# Designing a minibinder against arsenate reductase

The target is an arsenate reductase from Sphingomonadaceae, a type of enzyme that converts arsenate to arsenite. The binding site combines a helical surface rich in alanine with loops rich in arginine and lysine.

Target sequence: MTVKVERGIRAGMKATIYHNPRCGTSRNALAILEEAGAVVTIVEYLKTPPSRETLARLYAKAGITPRQGLRVKEPAAAALAGAPDDAILDAMAADPILIERPIVKTEKGVVLARPADKVREVL

The 92-residue binder lays its first helix against the helical surface and runs an acidic loop past the basic residues.

Starting binder sequence: NPLSPSERRRQRARETIDRIIAATAMAVIAYPKIVRAINPDAFIDDDEEHGNKEDGPSPEEARRIIAESLAAIPRSLRRIAALLRELPRILA

Predicted starting complex, target first:
């Protein structure tokens, strides 16, 4: 049975997920990447925080502001009300718990996958 | 596009206020970091699983996080104080 010929699945489609394994949305986004056959690099951003510069590039590629990437449910997020983008990025670099997740990067672009199905926009 | 002297002064005041907000946020971040070093499940929401006891930092890691977070507080307060002193001078 040759059903897998021409499925459009490319070995080596690369994806990076900024992942929190305790987060249901983050796990669902990872599952979508795996079902699509992506070669996934998992960055647990709470353990290996992205640099301020990396965050800025991710948000720019995703077409969102750092404020749109801020996890507003965090207690400290209230201190950033009215803050400029630079201050939000600095805060995220100082405490990566403030970064809303998951962020997914592929060769097609970057998305903040909330809901998780938004991953399909970059597949 | 040239700013008048008073417009430049107001722009500098706004930038100073932005820096005060940023420094304040750095001080505020210290509290939940310390709490999570002791209780990793503090402040989780419905979208998160509770961790098991082994998911938190070791006692040594927790002490380091607390010490670093406590050290950040006086730095941020000194920064805030300096910026607050500059604001009247800019607006004068």
């Amino acid at each position: 049975m040759t059903v897998k010929v021409e499925r459009g699945i490319r070995a080596g489609m690369k994806a990076t997920i900024y992942h929190n394994p305790r987060c249901g949305t983050s796990r669902n986004a990872l599952a979508i990447l795996e079902e699509a056959g992506a070669v996934v690099t998992i960055v647990e951003y709470l353990k290996t925080p992205p640099s301020r510069e990396t965050l800025a590039r991710l948000y720019a590629k995703a077409g969102i502001t750092p404020r749109q990437g801020l996890r507003v449910k965090e207690p400290a997020a209230a201190a950033l009300a009215g803050a400029p983008d630079d201050a939000i990025l600095d805060a995220m670099a100082a405490d990566p718990i403030l970064i809303e997740r998951p962020i997914v990067k592929t060769e097609k672009g970057v998305v903040l996958a909330r809901p998780a199905d938004k991953v399909r926009e970059v597949l | 596009n040239p700013l008048s002297p008073s417009e430049r002064r107001r722009q500098r005041a706004r930038e100073t206020i932005d820096r005060i907000i940023a420094a304040t946020a750095m001080a505020v971040i210290a509290y939940p970091k310390i709490v999570r070093a002791i209780n990793p499940d503090a402040f989780i929401d419905d979208d998160e699983e509770h961790g098991n006891k082994e998911d938190g930092p070791s006692p040594e890691e927790a002490r380091r996080i607390i010490a670093e977070s406590l050290a950040a507080i006086p730095r941020s307060l000194r920064r805030i104080a300096a910026l607050l002193r500059e604001l009247p001078r800019i607006l004068a």

All structures and effects on binding described here are a prediction model's plausible estimates, not measurements. Each variant carries mutations in the binder and is compared with the parent sequence, the best design up to that point.

## The first helix and the acidic loop

The first variant combines Asp18Val and Asp45Gln. In the helix, Asp18 rests against target Pro84, while Asp45 in the loop forms salt bridges with target Arg71 and Lys73. The variant is likely to bind far less avidly than the parent sequence. It has no reliable placement on the target, so its contacts cannot be read. Removing an acid from a basic patch is a plausible cause, though either mutation could be responsible.

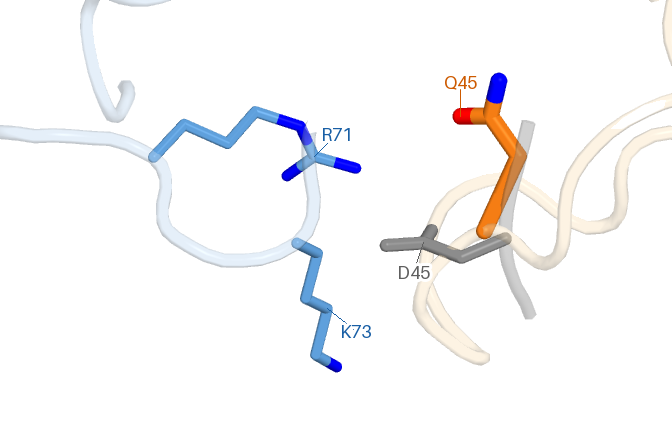
Asp45Gln is shown with the old side chain in gray, the new one in orange, and target Arg71 and Lys73 in blue. These views use one predicted model apiece and draw its polar contacts as dashes; the description keeps to bonds found in a majority of the models.

His50Pro and Gly56Tyr alter loop positions at the margin: His50 grazes target Arg22, and Gly56 has no lasting contact. The predicted effect on binding is positive, and both mutations join the parent sequence. Neither new residue adds a contact, but binder Glu48 gains a salt bridge to target Arg71 as binder Arg36 leaves target Ile97. Both substitutions restrict backbone freedom, so they may help indirectly by steadying the loop.

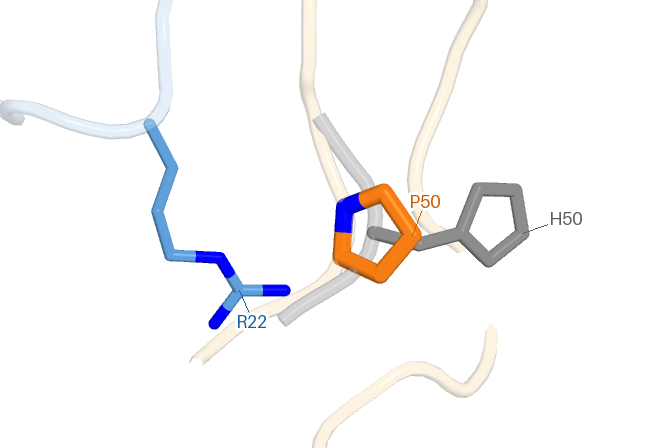
His50Pro is shown beside target Arg22.

Next come Ile29Val and Glu49Gln. Helix residue Ile29 nestles against target Ala91, Asp95 and Leu98. Loop residue Glu49 pairs with target Arg27 and hydrogen-bonds through its backbone to target Arg22. For this pair, the computed verdict is strongly unfavorable. Val29 touches target Ala76 and Asp95 but no longer Ala91 or Leu98, and Gln49 keeps the backbone bonds without the salt bridge. Giving up nonpolar packing and a charge pair together may be more than this parent can absorb.

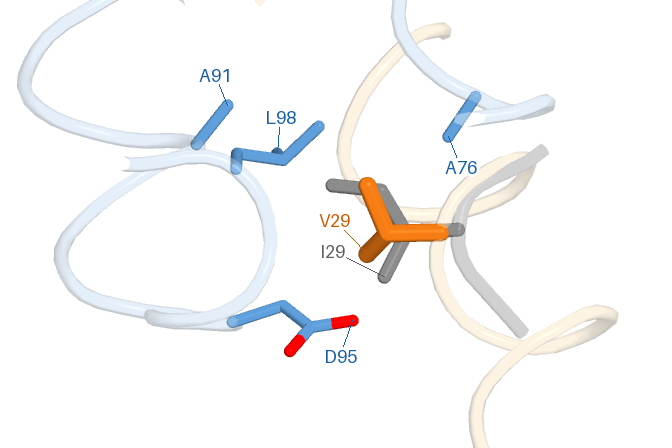
Ile29Val is shown among target Ala76, Ala91, Asp95 and Leu98.

Met26Phe changes a helix residue lying on target Ala91 and Ala94, and Asp55Asn a loop residue that brushes target Lys47. This variant is expected to bind much less avidly than the parent sequence, and no dependable complex emerges. A rigid ring may fit the alanine surface less easily than flexible methionine, although the lost charge could also matter.

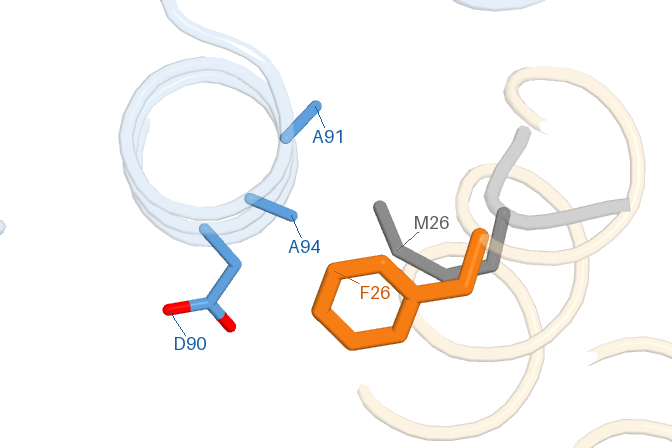
Met26Phe is shown with target Asp90, Ala91 and Ala94.

Arg36Asn comes with Gly51Ser. Arg36 reaches from the helix to form a salt bridge with target Glu74, while Gly51 in the loop only skims target Arg22. The modelled effect on binding is strongly negative, and the binder's position becomes uncertain. Short, neutral asparagine cannot form a salt bridge, which may explain the result, but serine could also disturb the loop.

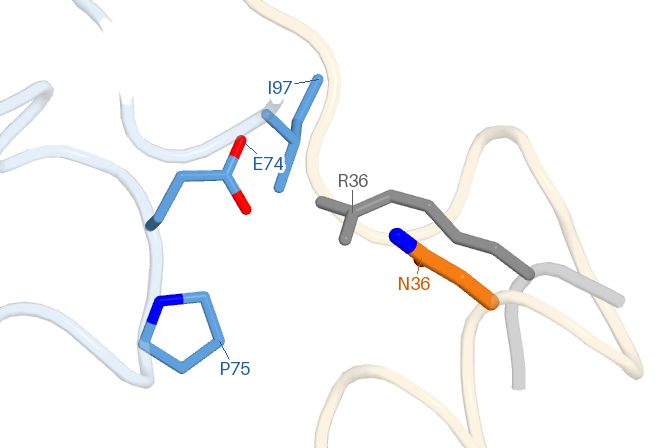
Arg36Asn is shown near target Glu74, Pro75 and Ile97.

Ile44Trp and Glu48Trp put large aromatic side chains into the loop. Ile44 hardly meets target Arg22, whereas Glu48 bridges to target Arg71 and Arg101. Here the predicted verdict is unfavorable. Trp44 lies against target Arg71 and Ile97, Trp48 against target Arg22, and binder Asp47 picks up target Arg101. The added packing apparently fails to repay the loss of glutamate's charge pairs.

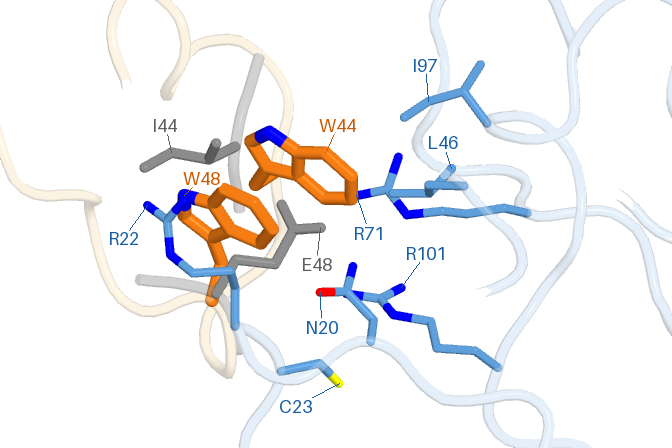
Glu48Trp and Ile44Trp are shown with target residues including Arg22, Arg71, Ile97 and Arg101.

## Polar helix positions and their loop counterparts

Lys33Arg and Arg36Lys exchange the helix's basic side chains at these positions. Lys33 hydrogen-bonds to the backbone of target Ala94 and touches target Asp95, while Arg36 pairs with target Glu74. The variant is likely to bind far less avidly than the parent sequence, with no trustworthy bound arrangement. Since net charge is unchanged, reach or hydrogen-bond geometry probably matters at one or both positions.

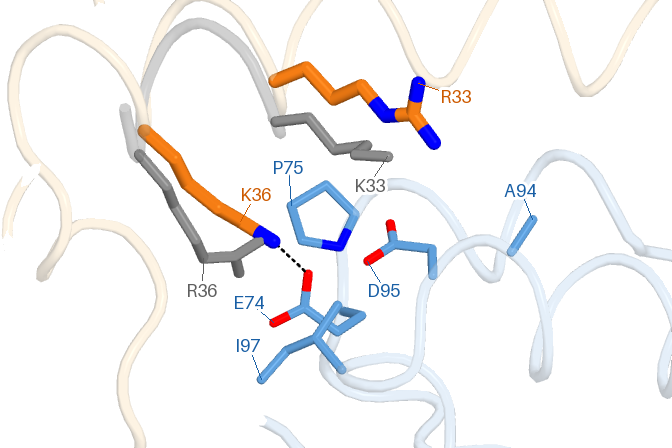
Arg36Lys and Lys33Arg are shown with target Glu74, Pro75, Ala94, Asp95 and Ile97.

Asp18Tyr is paired with Ile44Trp, replacing the residues that rest on target Pro84 and graze target Arg22, respectively. The predicted effect is strongly negative, and the binder cannot be placed with confidence. Trp44 allowed a defined complex earlier, so suspicion falls on Tyr18 or the combination.

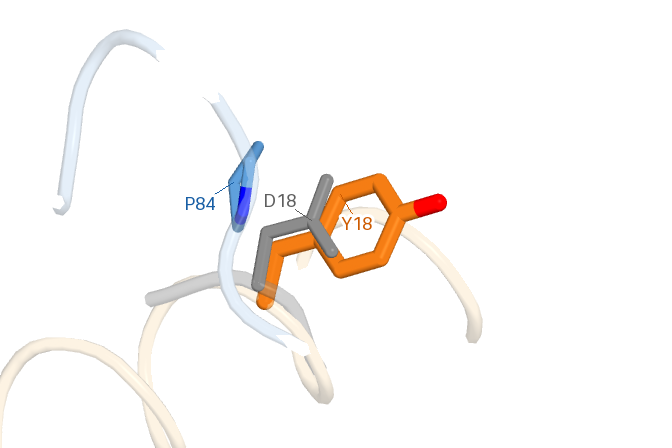
Asp18Tyr is shown beside target Pro84.

Asp18Asn and Ile44Val revisit those positions next to target Pro84 and Arg22. Looking at this pair, the computed verdict is unfavorable. Both new residues keep their predecessors' contacts, although binder Asp47 loses its hydrogen bond to the backbone of target Thr25. The contacts offer no clear explanation.

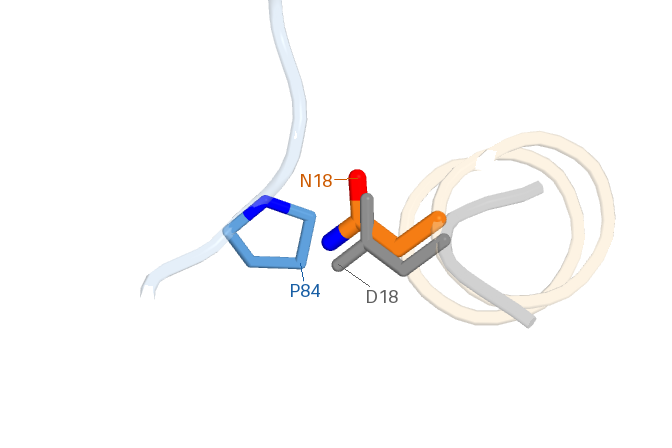
Asp18Asn is shown next to target Pro84.

## The loop's edges and center, and the helix face

Asp41Gln and Phe43Thr change the start of the loop, where Asp41 forms a salt bridge with target Arg22 and Phe43 leans on target Pro75. The variant is expected to bind much less avidly than the parent sequence. Neither replacement holds a steady contact, and the helix contacts shift, with binder Ile29 trading target Asp95 and Leu98 for Ala76. The charge pair, the ring against proline, or both may help seat the whole binder.

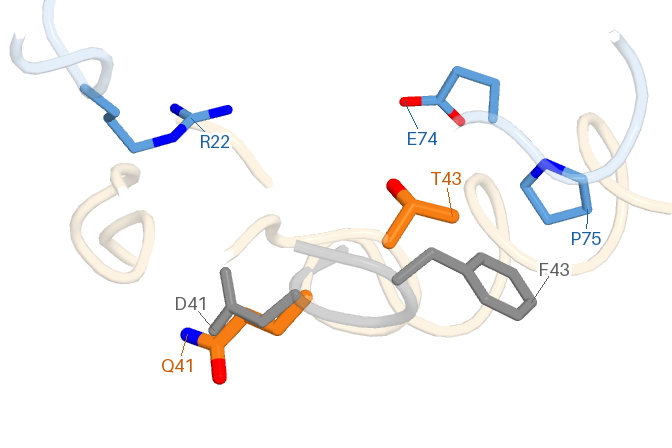
Phe43Thr and Asp41Gln are shown with target Arg22, Glu74 and Pro75.

Lys33Arg now accompanies Asp47Gln. Lys33 meets target Ala94 and Asp95, while Asp47, in the loop, hydrogen-bonds to target Gly24 and Thr25 and pairs with target Arg114. The modelled effect on binding is negative. Arg33 still touches target Asp95 but loses the bond to Ala94. Gln47 keeps bonds to target Gly24 and the Thr25 side chain, but loses the Thr25 backbone and Arg114. The missing charge and the missing helix hydrogen bond are both reasonable suspects.

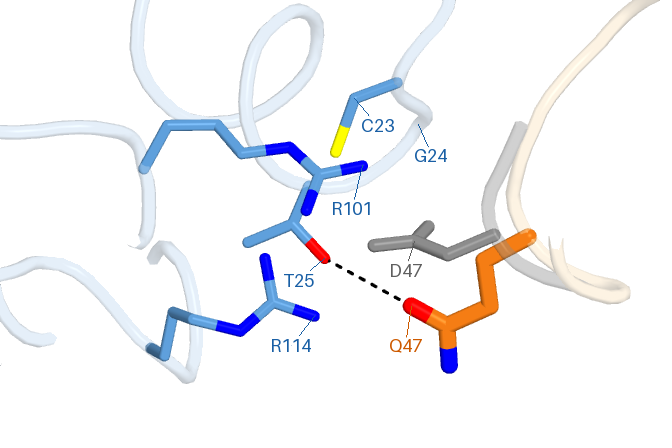
Asp47Gln is shown among target Cys23, Gly24, Thr25, Arg101 and Arg114.

Ala22Met and Pro32Asp both lie in the helix, where Ala22 sits on target Ala87 and Pro32 just reaches target Ala76. The predicted verdict is neutral, so the parent sequence stays. Met22 spreads over target Ala87, Asp90 and Ala91, while binder Met26 loses that last contact. Asp32 touches target Pro75 but lies near the negative charge of target Glu74. Repulsion and displaced contacts may cancel the added packing.

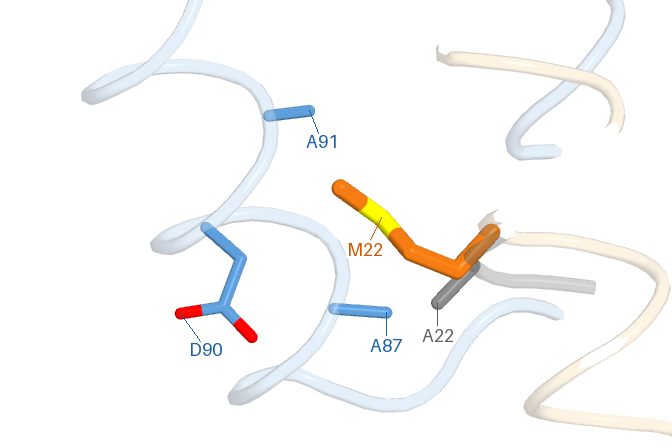
Ala22Met is shown against target Ala87, Asp90 and Ala91.

Asp41Gly and Asp55Gly remove the loop side chains that pair with target Arg22 and brush target Lys47, respectively. This variant is likely to bind far less avidly than the parent sequence. Neither glycine keeps a contact, and binder Ile29 slips off target Ala91 and Leu98. The resemblance to the Asp41Gln variant suggests that Asp41 is an anchor, although extra loop flexibility could contribute.

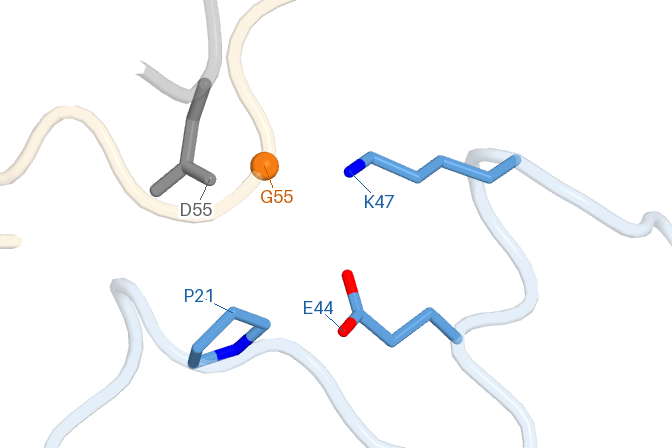
Asp55Gly is shown near target Pro21, Glu44 and Lys47, with the parent binder overlaid on the variant's pose.

Ile21Leu alters a helix contact with target Ala83, and Pro50Ala a loop residue that skims target Arg22. The computed effect on binding is negative. The contacts are unchanged and do not explain it, though leucine's different branching or a looser loop might.

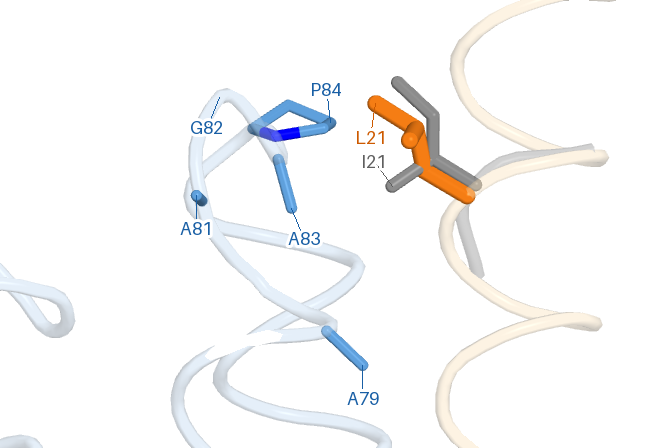
Ile21Leu is shown with target Ala79, Ala81, Gly82, Ala83 and Pro84.

Arg36Asn returns alongside Glu49Pro. Arg36 pairs with target Glu74, while Glu49 pairs with target Arg27 and bonds through its backbone to target Arg22. The predicted verdict is strongly unfavorable, with no reliable complex to inspect. Both salt bridges become impossible, and proline has no backbone NH to donate. Both Arg36Asn variants fare badly, which implicates that mutation without isolating it.

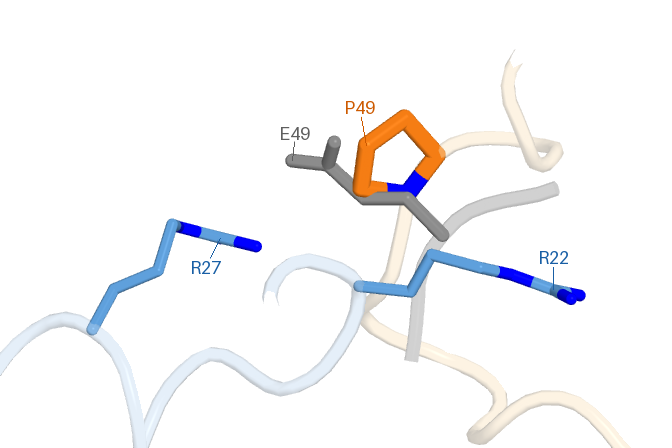
Glu49Pro is shown near target Arg22 and Arg27, with the variant overlaid on the parent's pose.

Pro32His is combined with Asp47Glu. Pro32 grazes target Ala76, and Asp47 engages target Gly24, Thr25 and Arg114. The variant is likely to bind far more avidly than the parent sequence, and both mutations are carried forward. His32 settles against target Pro75 and Ala76. Glu47 gives up the hydrogen bonds but touches target Cys23 and forms salt bridges with target Arg71, Lys73 and Arg114. Elsewhere, binder Arg36 switches from target Glu74 to Asp95, and binder Glu48 releases target Arg71. Glutamate's extra reach probably suits the basic cluster, and histidine may improve helix packing without the repulsion that Asp32 brings. Their shares of the gain cannot be separated.

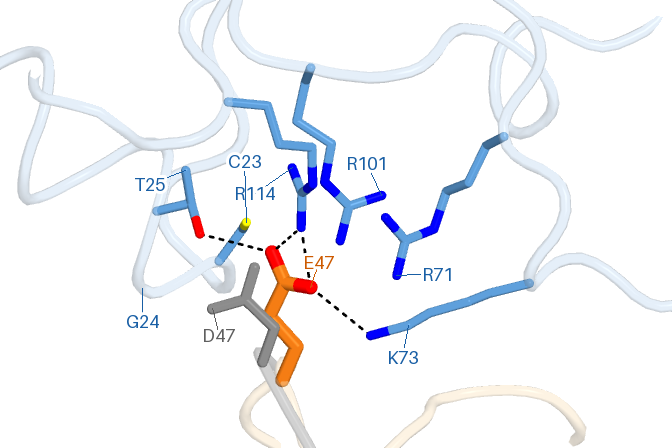
Asp47Glu is shown among target residues including Cys23, Arg71, Lys73 and Arg114.

## The middle of the helix and the loop beside target Arg27

In the new parent sequence, Met26Leu changes a residue touching target Ala94, and Ile29Val one touching target Ala91, Asp95 and Leu98. The modelled effect is neutral, and neither mutation is kept. Leu26 makes only glancing contacts, while Val29 rests on target Ala94 and Asp95. Valine is thus tolerated here, so its earlier result may reflect the partner mutation or the different parent.

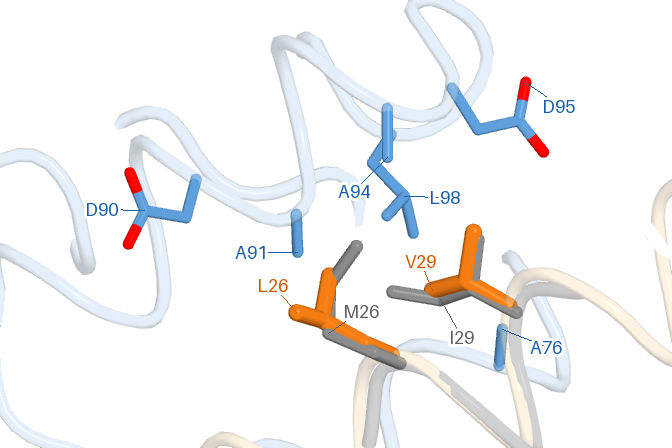
Ile29Val and Met26Leu are shown with target residues including Ala91, Ala94, Asp95 and Leu98.

Arg19Lys changes a helix residue with no steady contact, and Glu49Gln the loop residue that meets target Arg22 and Arg27. The computed verdict is neutral, and the parent sequence stays. Gln49 loses the salt bridge but retains its backbone bonds to target Arg22. Binder Glu48 loses a hydrogen bond to target Asn20, while binder Asp45 gains a salt bridge to target Lys73 and binder Glu47 a backbone bond to target Gly24. The loop seems able to compensate for this missing charge.

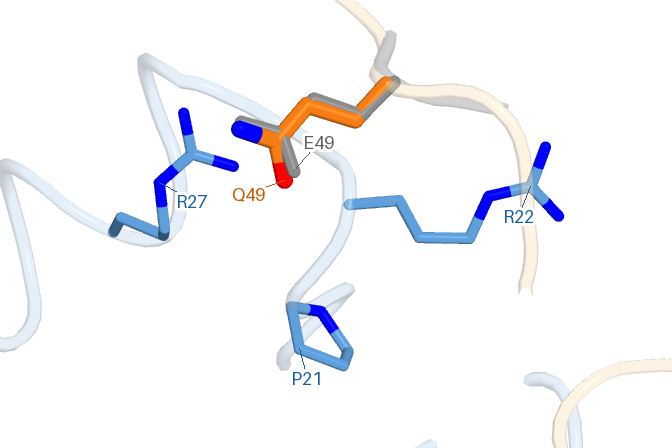
Glu49Gln is shown beside target Pro21, Arg22 and Arg27.

## The whole interface

The best design carries Pro32His, Asp47Glu, His50Pro and Gly56Tyr. It is predicted to bind far better than the starting design, with a confidently modelled interface.

Final binder sequence: NPLSPSERRRQRARETIDRIIAATAMAVIAYHKIVRAINPDAFIDDEEEPGNKEDYPSPEEARRIIAESLAAIPRSLRRIAALLRELPRILA

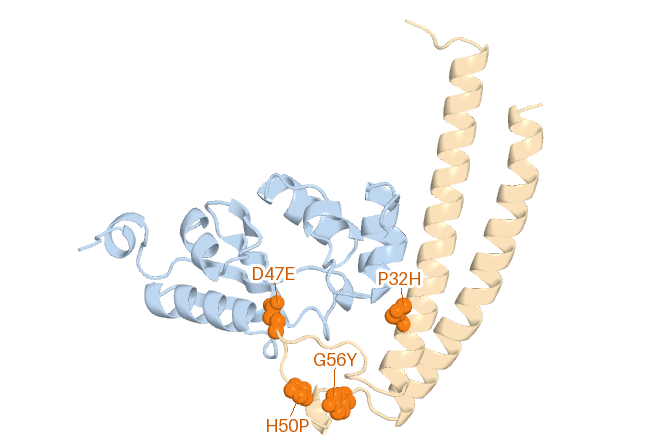
The final complex is shown with the target in pale blue, the binder in pale orange, and side chains that differ from the start as orange spheres.

The predictions favor an acidic loop against the target's basic residues. Binder Asp41 pairs with target Arg22, Asp45 with target Arg71, Glu48 with target Arg101, and Glu47 with target Arg71, Lys73 and Arg114. Position 49 supplies backbone hydrogen bonds, and its charge appears dispensable in the final design. Binder Phe43 covers target Pro75, while Pro50 and Tyr56 are favored as a pair, perhaps for loop shape.

Along the binder's helix, the predictions favor aliphatic side chains against the alanine-rich surface at Ile21, Ala25, Met26, Val28 and Ile29, with some latitude at 26 and 29. They also favor His32 against target Pro75 and Ala76, and keeping Asp18, Lys33 and Arg36. Because the mutations come in pairs, these single-position preferences remain inferences. The changes to avoid, on this computed evidence, are neutralizing the acids at 41, 45, 47 or 48, placing large aromatic rings at 18, 26, 44 or 48, and treating lysine and arginine as interchangeable at 33 and 36.